Researcher: The binder covers a helical face and the neighbouring loops of a bacterial SRPBCC domain-containing protein.

The target sequence is: MPHRFQSTEVELFEFLLEDEFEFNVPASAVWRALTTEIGQWWKAPYTLLSDTTEVRLEPTVGGRFMESCGGEDGALLGLVTEVVTERLIRIRILRPRAGVFPHEVCFTIDRPSEESSLLKLRHESWLKRGEHAEISKHSILTTWQSVLDDRLRKYLSSGGQTGA

The starting minibinder is: MELLDRGEIREADAIIIRIYFIADDDEDEETEEDAKKALRAIDSGDVELLERLYDRLIRRVEEAQ

In silico complex, binder last:
């Protein structure tokens, strides 16, 4: 006797977030803060692991975006897919936060003047349609605001790599 | 919990979202619902409710360890 099989499908949709942040520091300072100095300001609770002591981002194609807690091996979060020094870094996120699928993040840095910079964020992800989608969108939005407009801004304001 | 400025509220928001997704994975409906209520309290500016729910959520996570 044939049975009618009813398949279930998980519906995904694309979520695009674009935002920009002005800083009163040169583009080189924002670049260093985002890359070699990222671990000095990107800290809990915005890390993937709650006991992370170091976040690292290696600014080269094939470089790692990762977290560690003092050991050699930590959590690999993503891989750098494109770099233009002091202007652009693109990261494929392989291990995203809960509620988000693997995706891409691109940072672009414009120089409106020698003493200021405009950091542009482009976050492209896929979300599972349903009740959780709104929580995931909220998480993405508030995390970037907290990390870039609060933590990074405070770091740069406190005399990060903006030499005299 | 002291939620006196936007930085502390932003940190609480991040922690509550993490609890929400963990509770969802564990099928812990009570904790999941409390986390959703806490997020709504942030949106509505109900600081007293947020503090009560946040303290409850944190205590529950600490007791599970």
């Amino acid at each position: 006797m044939p049975h009618r099989f009813q398949s279930t499908e998980v519906e995904l949709f694309e979520f695009l977030l674009e935002d920009e942040f002005e800083f009163n520091v040169p583009a080189s300072a924002v670049w260093r803060a985002l890359t070699t100095e990222i671990g000095q300001w990107w800290k809990a609770p915005y890390t993937l692991l709650s006991d992370t002591t170091e976040v690292r981002l290696e600014p080269t194609v094939g470089g790692r975006f990762m977290e560690s807690c003092g050991g050699e091996d930590g959590a690999l979060l993503g891989l750098v897919t494109e770099v233009v020094t002091e202007r652009l870094i693109r990261i494929r996120i392989l291990r995203p936060r809960a509620g988000v699928f693997p995706h891409e993040v691109c940072f672009t840095i414009d120089r409106p003047s020698e003493e200021s910079s405009l950091l542009k964020l482009r976050h492209e992800s896929w979300l599972k349609r349903g009740e959780h989608a709104e929580i995931s969108k909220h998480s993405i939005l508030t995390t970037w605001q907290s990390v870039l407009d609060d933590r990074l801004r405070k770091y740069l304001s406190s005399g990060g790599q903006t030499g005299a | 919990m002291e939620l006196l400025d936007r930085g502390e509220i932003r940190e609480a928001d991040a922690i509550i979202i993490r609890i929400y997704f963990i509770a969802d994975d564990d099928e812990d409906e009570e904790t999941e619902e409390d986390a959703k209520k806490a997020l709504r309290a942030i949106d509505s500016g109900d600081v007293e409710l947020l503090e009560r729910l946040y303290d409850r959520l944190i205590r529950r996570v600490e007791e599970a360890q």

How are the candidates judged?

Modeller: Structures and outcomes are computed, not measured, with each substitution's effect inferred from a predicted interface score. Every candidate is compared with the template, the best design so far.

Researcher: What does D24E do?

Modeller: It is predicted to diminish binding. The binder's Asp24, on its first helix, hydrogen-bonds to the target's His132 and rests against it. With glutamate, no reliable pose emerges, perhaps because the extra carbon pushes the carboxylate too far. The template stays.

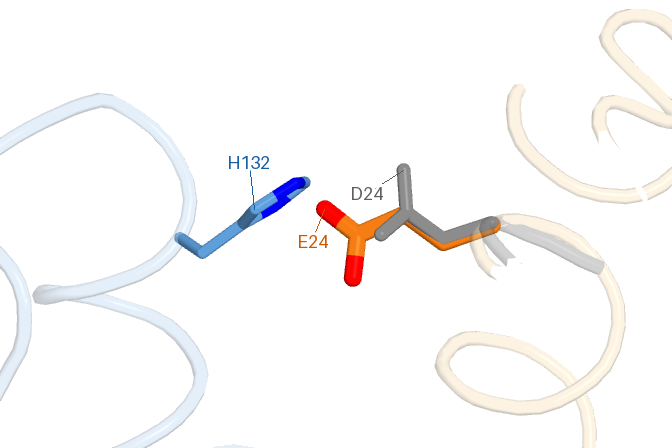
D24E near His132, laid onto the template's pose, with the old side chain gray, the new one orange and target residues blue. These views use one predicted model apiece and draw its polar contacts as dashes; the description keeps to bonds found in a majority of the models.

Researcher: And I17V?

Modeller: This candidate is superior by the score and becomes the template. On the first helix, Ile17 lies against the target's His138 and Ser139, whereas valine meets Ile135 and Ser139. The smaller hydrophobic group may nest better there, although the binder's Asp13 loses its hydrogen bond to the target's Thr142.

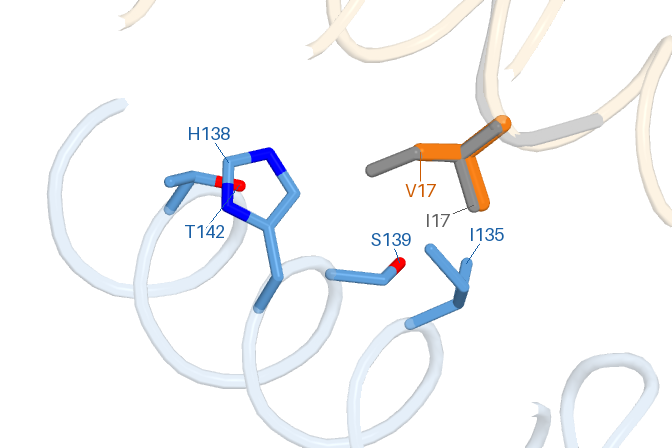
I17V with the target's Ile135, His138, Ser139 and Thr142.

Researcher: What about D13N+Y20S+D24E+L39M?

Modeller: Predicted binding diminishes sharply, with no dependable pose. In the template, the binder's Asp13 hydrogen-bonds to the target's His138, Tyr20 and Asp24 bond to His132, and Leu39 grazes Ile135. Serine removes the tyrosine ring that covers His132 and Ile135, but D24E is already unfavorable alone, so the blame cannot be divided.

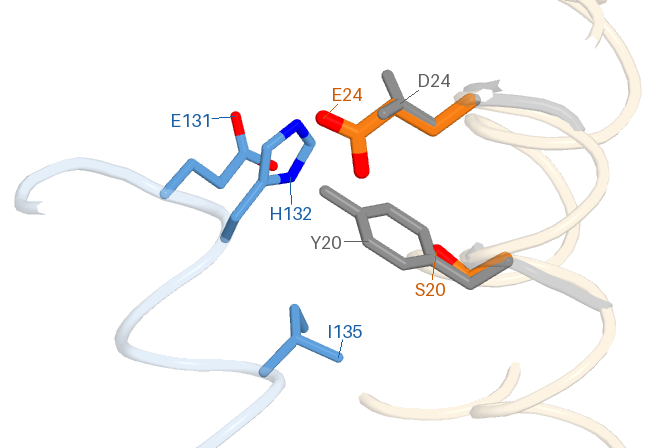
Y20S and D24E on the template's pose, near the target's Glu131, His132 and Ile135.

Researcher: How does R10D+D24S fare?

Modeller: It is predicted to boost binding, and both substitutions carry forward. On the first helix, Arg10 gives up a salt bridge to the target's Asp150, and aspartate only brushes Tyr46 and Ser146. Ser24 keeps the hydrogen bond to His132 with a smaller, neutral group, while the binder's Leu39 settles against the target's Ile135. Neither substitution can claim the gain alone.

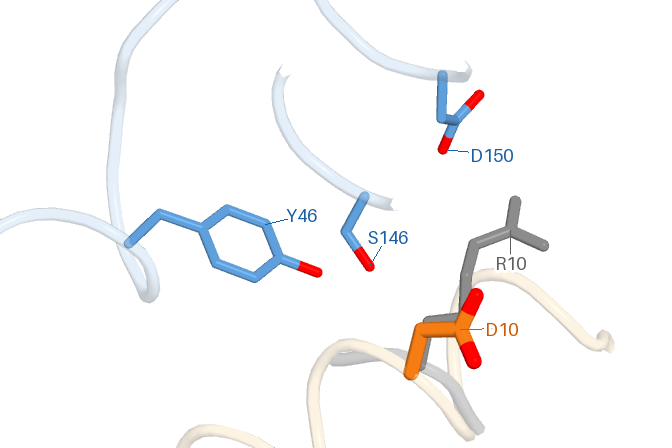
R10D with the target's Tyr46, Ser146 and Asp150.

Researcher: And R18L+S24D+E32D+K36V?

Modeller: It is far inferior by the score, and its placement is uncertain. The binder's Arg18 normally hydrogen-bonds to the target's loop backbone at Pro45 and Thr47, which a leucine side chain cannot do. On the second helix, valine cannot replace Lys36's salt bridge to the target's Glu131. Either loss could matter.

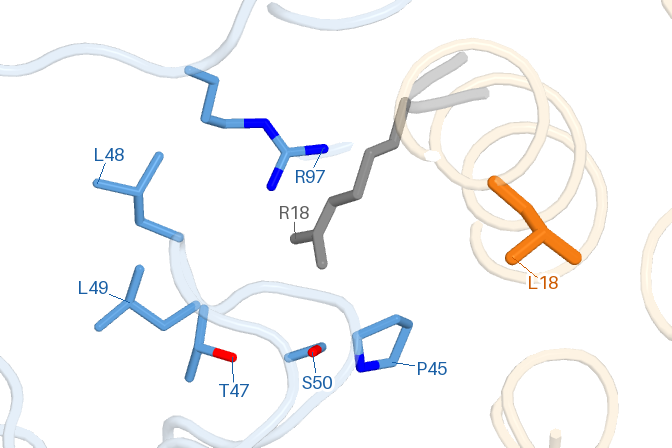
R18L on the template's pose, beside the target's Pro45 to Ser50 loop and Arg97.

Researcher: What happens with D10N+E11F+F21Y+K36R?

Modeller: A large drop in binding is predicted, and no convincing pose forms. Replacing the binder's Glu11 removes the charge that pairs with the target's Arg151. Phe21 nestles among the target's Ala98, Gly99, His132 and Ile135, where an added hydroxyl may be hard to accommodate. These possible causes are not separated.

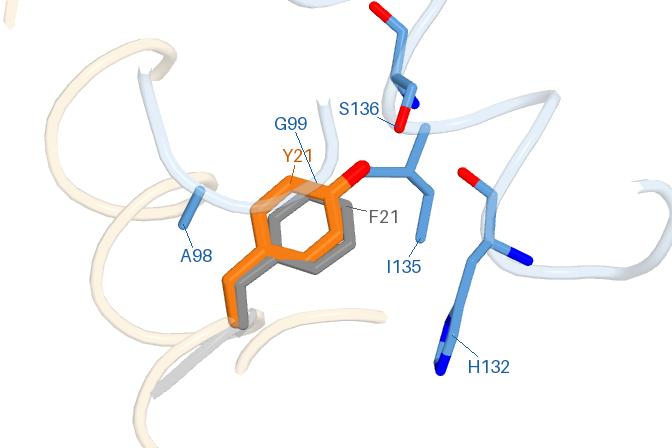
F21Y on the template's pose, among the target's Ala98, Gly99, His132 and Ile135.

Researcher: How about D10M+Y20L+E32K+L39V?

Modeller: By the score it is much inferior, without a settled pose. Leucine lacks the ring and hydroxyl with which the binder's Tyr20 engages the target's His132, and valine shortens Leu39's reach toward Ile135. Thinner coverage of that patch is one plausible cause.

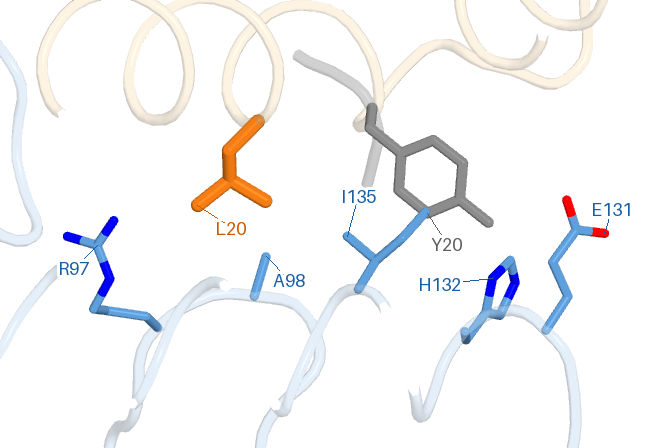
Y20L on the template's pose, near the target's Glu131, His132 and Ile135.

Researcher: And D10I alone?

Modeller: It is predicted to diminish binding greatly. Isoleucine skims the target's Tyr46 and Ser146 just as aspartate does, and the binder's Arg18 even gains contact with the target's Leu48. The contacts don't explain this result.

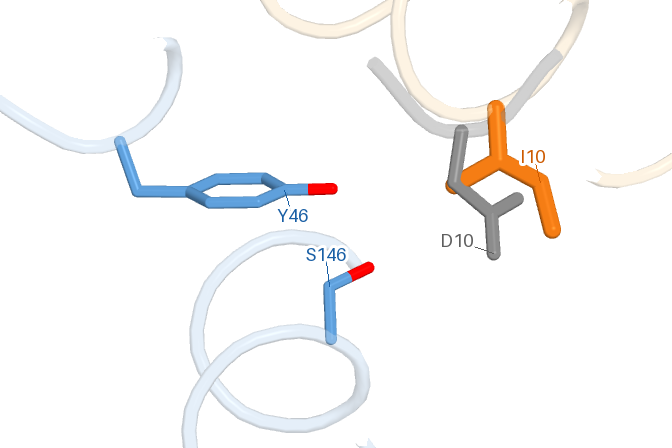
D10I with the target's Tyr46 and Ser146.

Researcher: What comes of V17S+R18T+F21H+K36W?

Modeller: This candidate is far inferior by the score, with no trustworthy pose. The binder's Val17 and Phe21, both against the target's Ile135, become more polar. Threonine is probably too short for Arg18's backbone bonds, and tryptophan cannot form Lys36's salt bridge. Any of these could contribute.

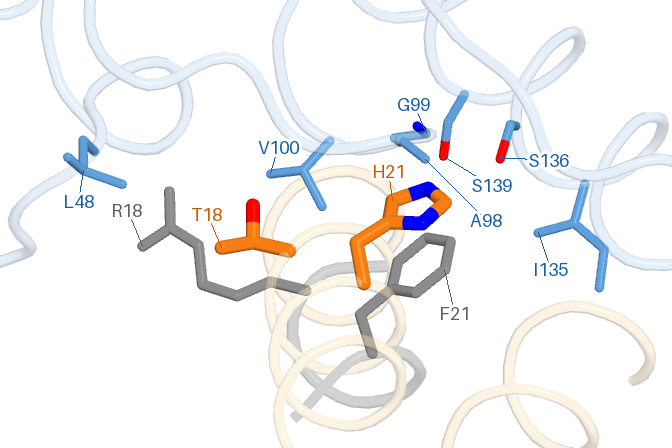
F21H and R18T near the target's Leu48, Ala98, Gly99 and Ile135.

Researcher: And D13E+S24D+E29Y+E51R?

Modeller: Predicted binding diminishes steeply, and the pose is unresolved. The binder's Glu29 and Glu51, on its second and third helices, have no lasting target contact. Suspicion therefore leans toward positions 13 and 24, where the partners of the target's His138 and His132 both grow longer.

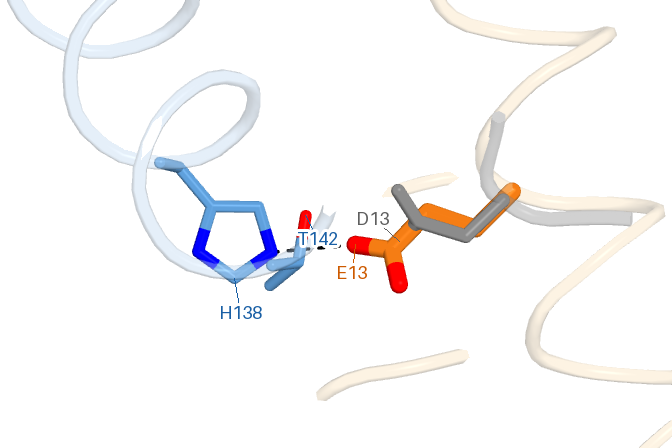
D13E with the target's His138 and Thr142.

Researcher: What does E32K do by itself?

Modeller: It is inferior by the score. On the second helix, Glu32 grazes the target's His132, and lysine grazes Glu131 instead. The opposite charges form no salt bridge here, and such faint contacts leave the decline unexplained.

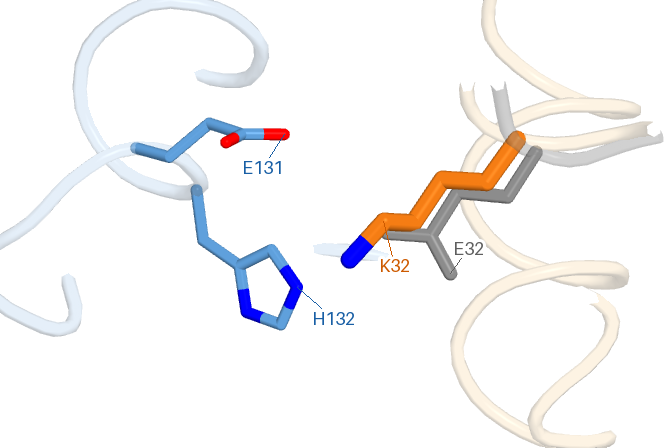
E32K with the target's Glu131 and His132.

Researcher: And L3F+G7E+E32K+D43K?

Modeller: The combination is predicted to boost binding and becomes the template. Gly7 has no steady contact, but glutamate there, on the first helix, forms salt bridges with the target's Arg151 and Lys154, despite the nearby Asp150. Lys32 now pairs with the target's Glu131, while Phe3 and Lys43 make no sustained contact. Charge pairing at both ends of the site plausibly helps, though no candidate isolates G7E.

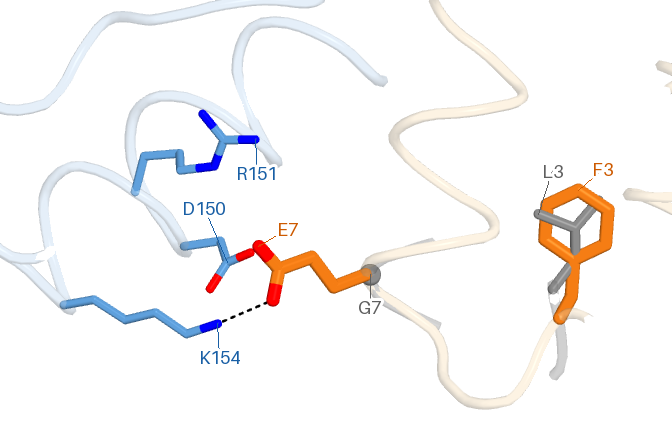
G7E and L3F, shown with the target's Asp150, Arg151 and Lys154.

Researcher: How does E7T+V17L+Y20A+F21Y compare?

Modeller: It is much inferior by the score and has no clear pose. Threonine cannot keep Glu7's salt bridges, and alanine strips the binder's Tyr20 of its ring. Larger side chains at 17 and 21 may also crowd the target's Ile135. The effects remain entangled.

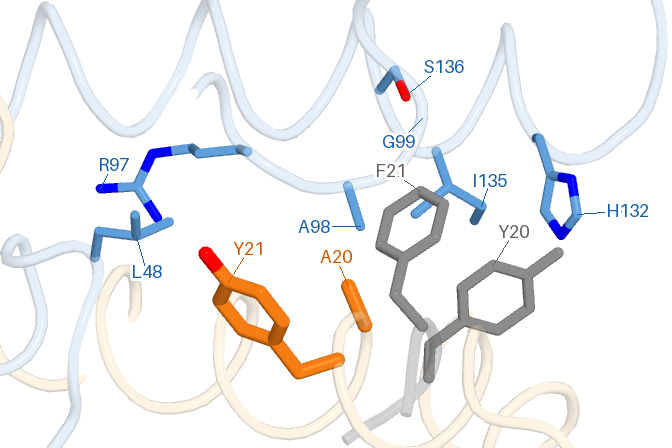
F21Y and Y20A on the template's pose, near the target's Ala98, Gly99, His132 and Ile135.

Researcher: What about E2I+D5S+I22T+I58M?

Modeller: A boost in binding is predicted, so all four carry forward. Binder positions 2 and 5 lie in the opening loop, 22 on the first helix and 58 on the third. None holds a steady target contact before or after, and Tyr20 loses its packing against the target's Glu131. The interface offers no explanation for the gain.

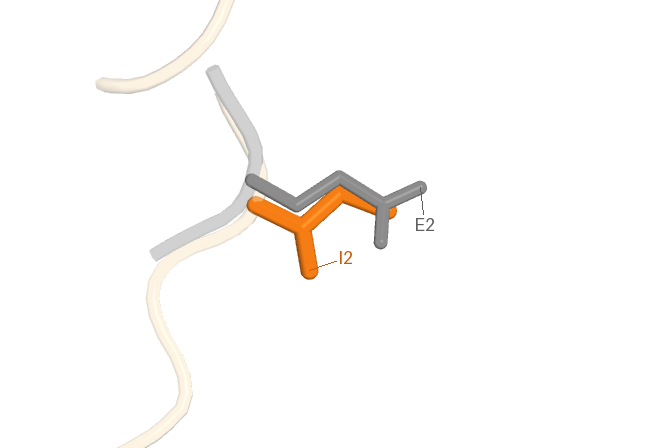
E2I, with no target residue close enough to be drawn.

Researcher: And D13F?

Modeller: It is predicted to diminish binding substantially. Phenylalanine spreads across the target's His138, Ser139 and Thr142, but gives up aspartate's charge and hydrogen bond to His138. This polar spot seems to prefer a compact acid over broader hydrophobic contact.

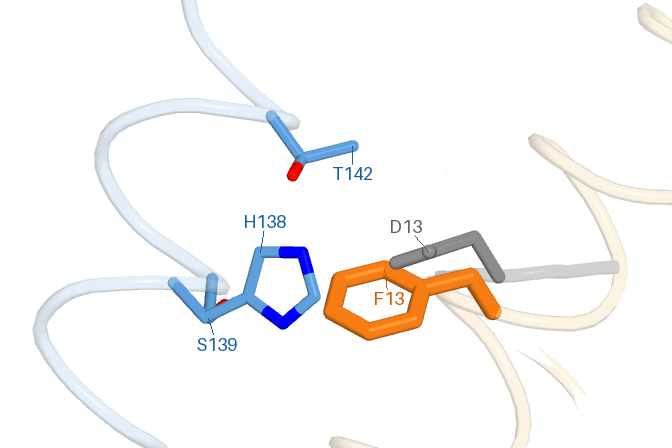
D13F with the target's His138, Ser139 and Thr142.

Researcher: What is the outcome of I9R+D13N+K32E+M58I?

Modeller: The score rates it far inferior, even though Asn13 hydrogen-bonds to the target's His138 and Thr142. Position 13 loses its charge, the binder's Val17 slips off the target's Ile135, and K32E removes the salt bridge to Glu131. Positions 9 and 58 stay clear of the target. No single cause stands out.

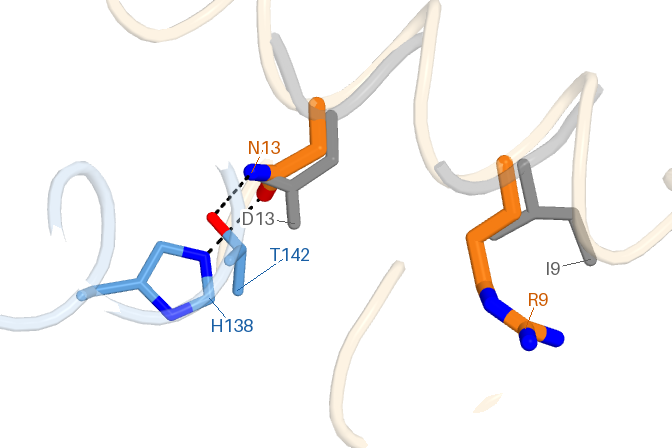
D13N and I9R, shown with the target's His138 and Thr142.

Researcher: And D10P+D13S+S24D+K37R?

Modeller: It is inferior by the score. Ser13 and Asp24 preserve the hydrogen bonds to the target's histidines, but Ser13 no longer packs against His138. The binder's Glu7 also loses its link to the target's Lys154, and Tyr20 its bond to His132. Proline at 10 might distort the first helix, though its effect isn't isolated.

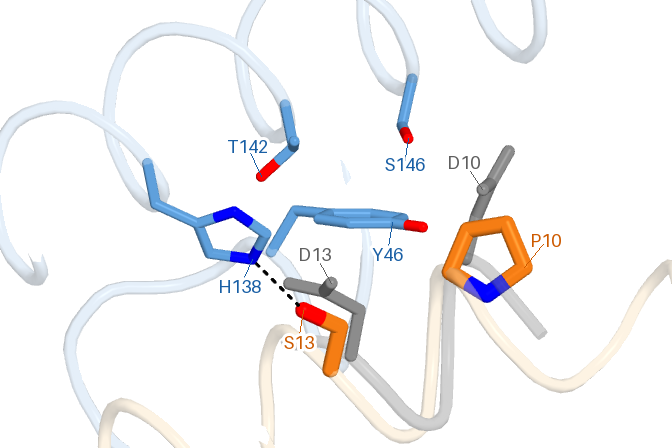
D13S and D10P with the target's Tyr46, His138, Thr142 and Ser146.

Researcher: How about D10E+V17R+S24D+D55R?

Modeller: Binding is predicted to diminish markedly, with no credible pose. Arginine puts a long, charged side chain where the binder's Val17 fits against the target's Ile135 and Ser139. That is a likely clash, although the accompanying substitutions may contribute.

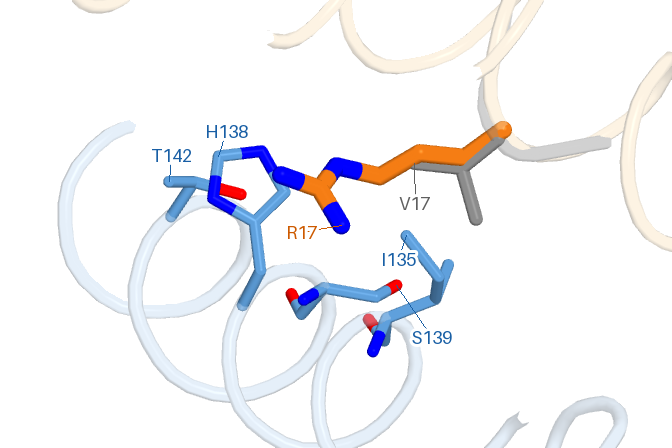
V17R on the template's pose, near the target's Ile135, His138, Ser139 and Thr142.

Researcher: And D13E alone?

Modeller: It is far inferior by the score. Glutamate keeps the charge and the hydrogen bond to the target's His138, but stops packing against it, and the binder's Arg18 loses contact with the target's Ser50. Side-chain length apparently matters here, even with the chemistry preserved.

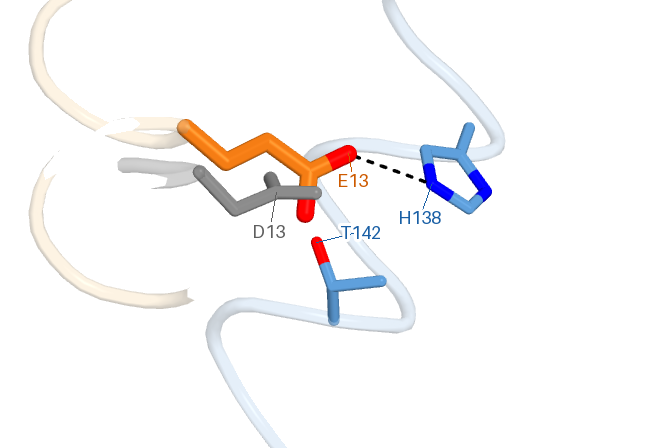
D13E with the target's His138 and Thr142.

Researcher: Which design comes out best?

Modeller: The template carrying E2I+L3F+D5S+G7E+R10D+I17V+I22T+D24S+E32K+D43K+I58M. It is far superior to the start by the score, and its interface is predicted with confidence.

Its sequence is: MIFLSREEIDEADAIIVRIYFTASDDEDEETKEDAKKALRAIKSGDVELLERLYDRLMRRVEEAQ

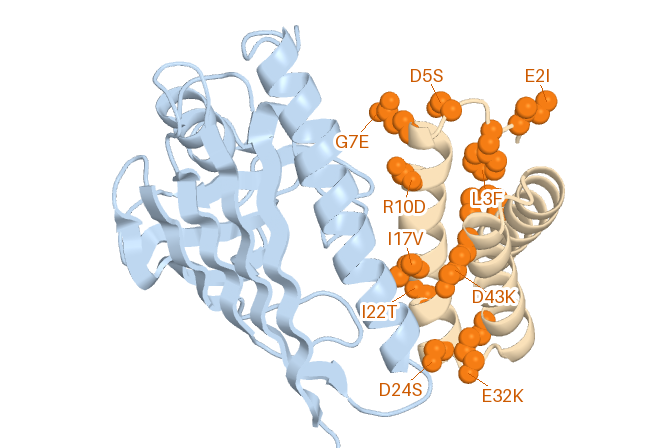
The final complex, with the target pale blue, the binder pale orange and side chains that differ from the start as orange spheres.

Researcher: What does this target want from a binder?

Modeller: The predictions favor a first helix with a closely fitted hydrophobic centre. The binder's Val17, Tyr20 and Phe21, helped by Leu39, surround the target's Ile135, while Ala14 and Ile15 rest on Pro45. Short polar side chains suit the target's histidines: aspartate at 13 for His138, and serine at 24 for His132.

Around that centre, the favored design has the binder's Arg18 bonding to the backbone of the target's Thr47 and Leu48, Glu7 and Glu11 facing the basic patch at Arg151 and Lys154, and Lys32 meeting Glu131, though E32K alone is unfavorable.

The clearest things to avoid are glutamate or phenylalanine at 13, glutamate at 24 and isoleucine at 10. Replacing Arg18, Tyr20 or Phe21 also looks risky, but that evidence comes only from combined substitutions.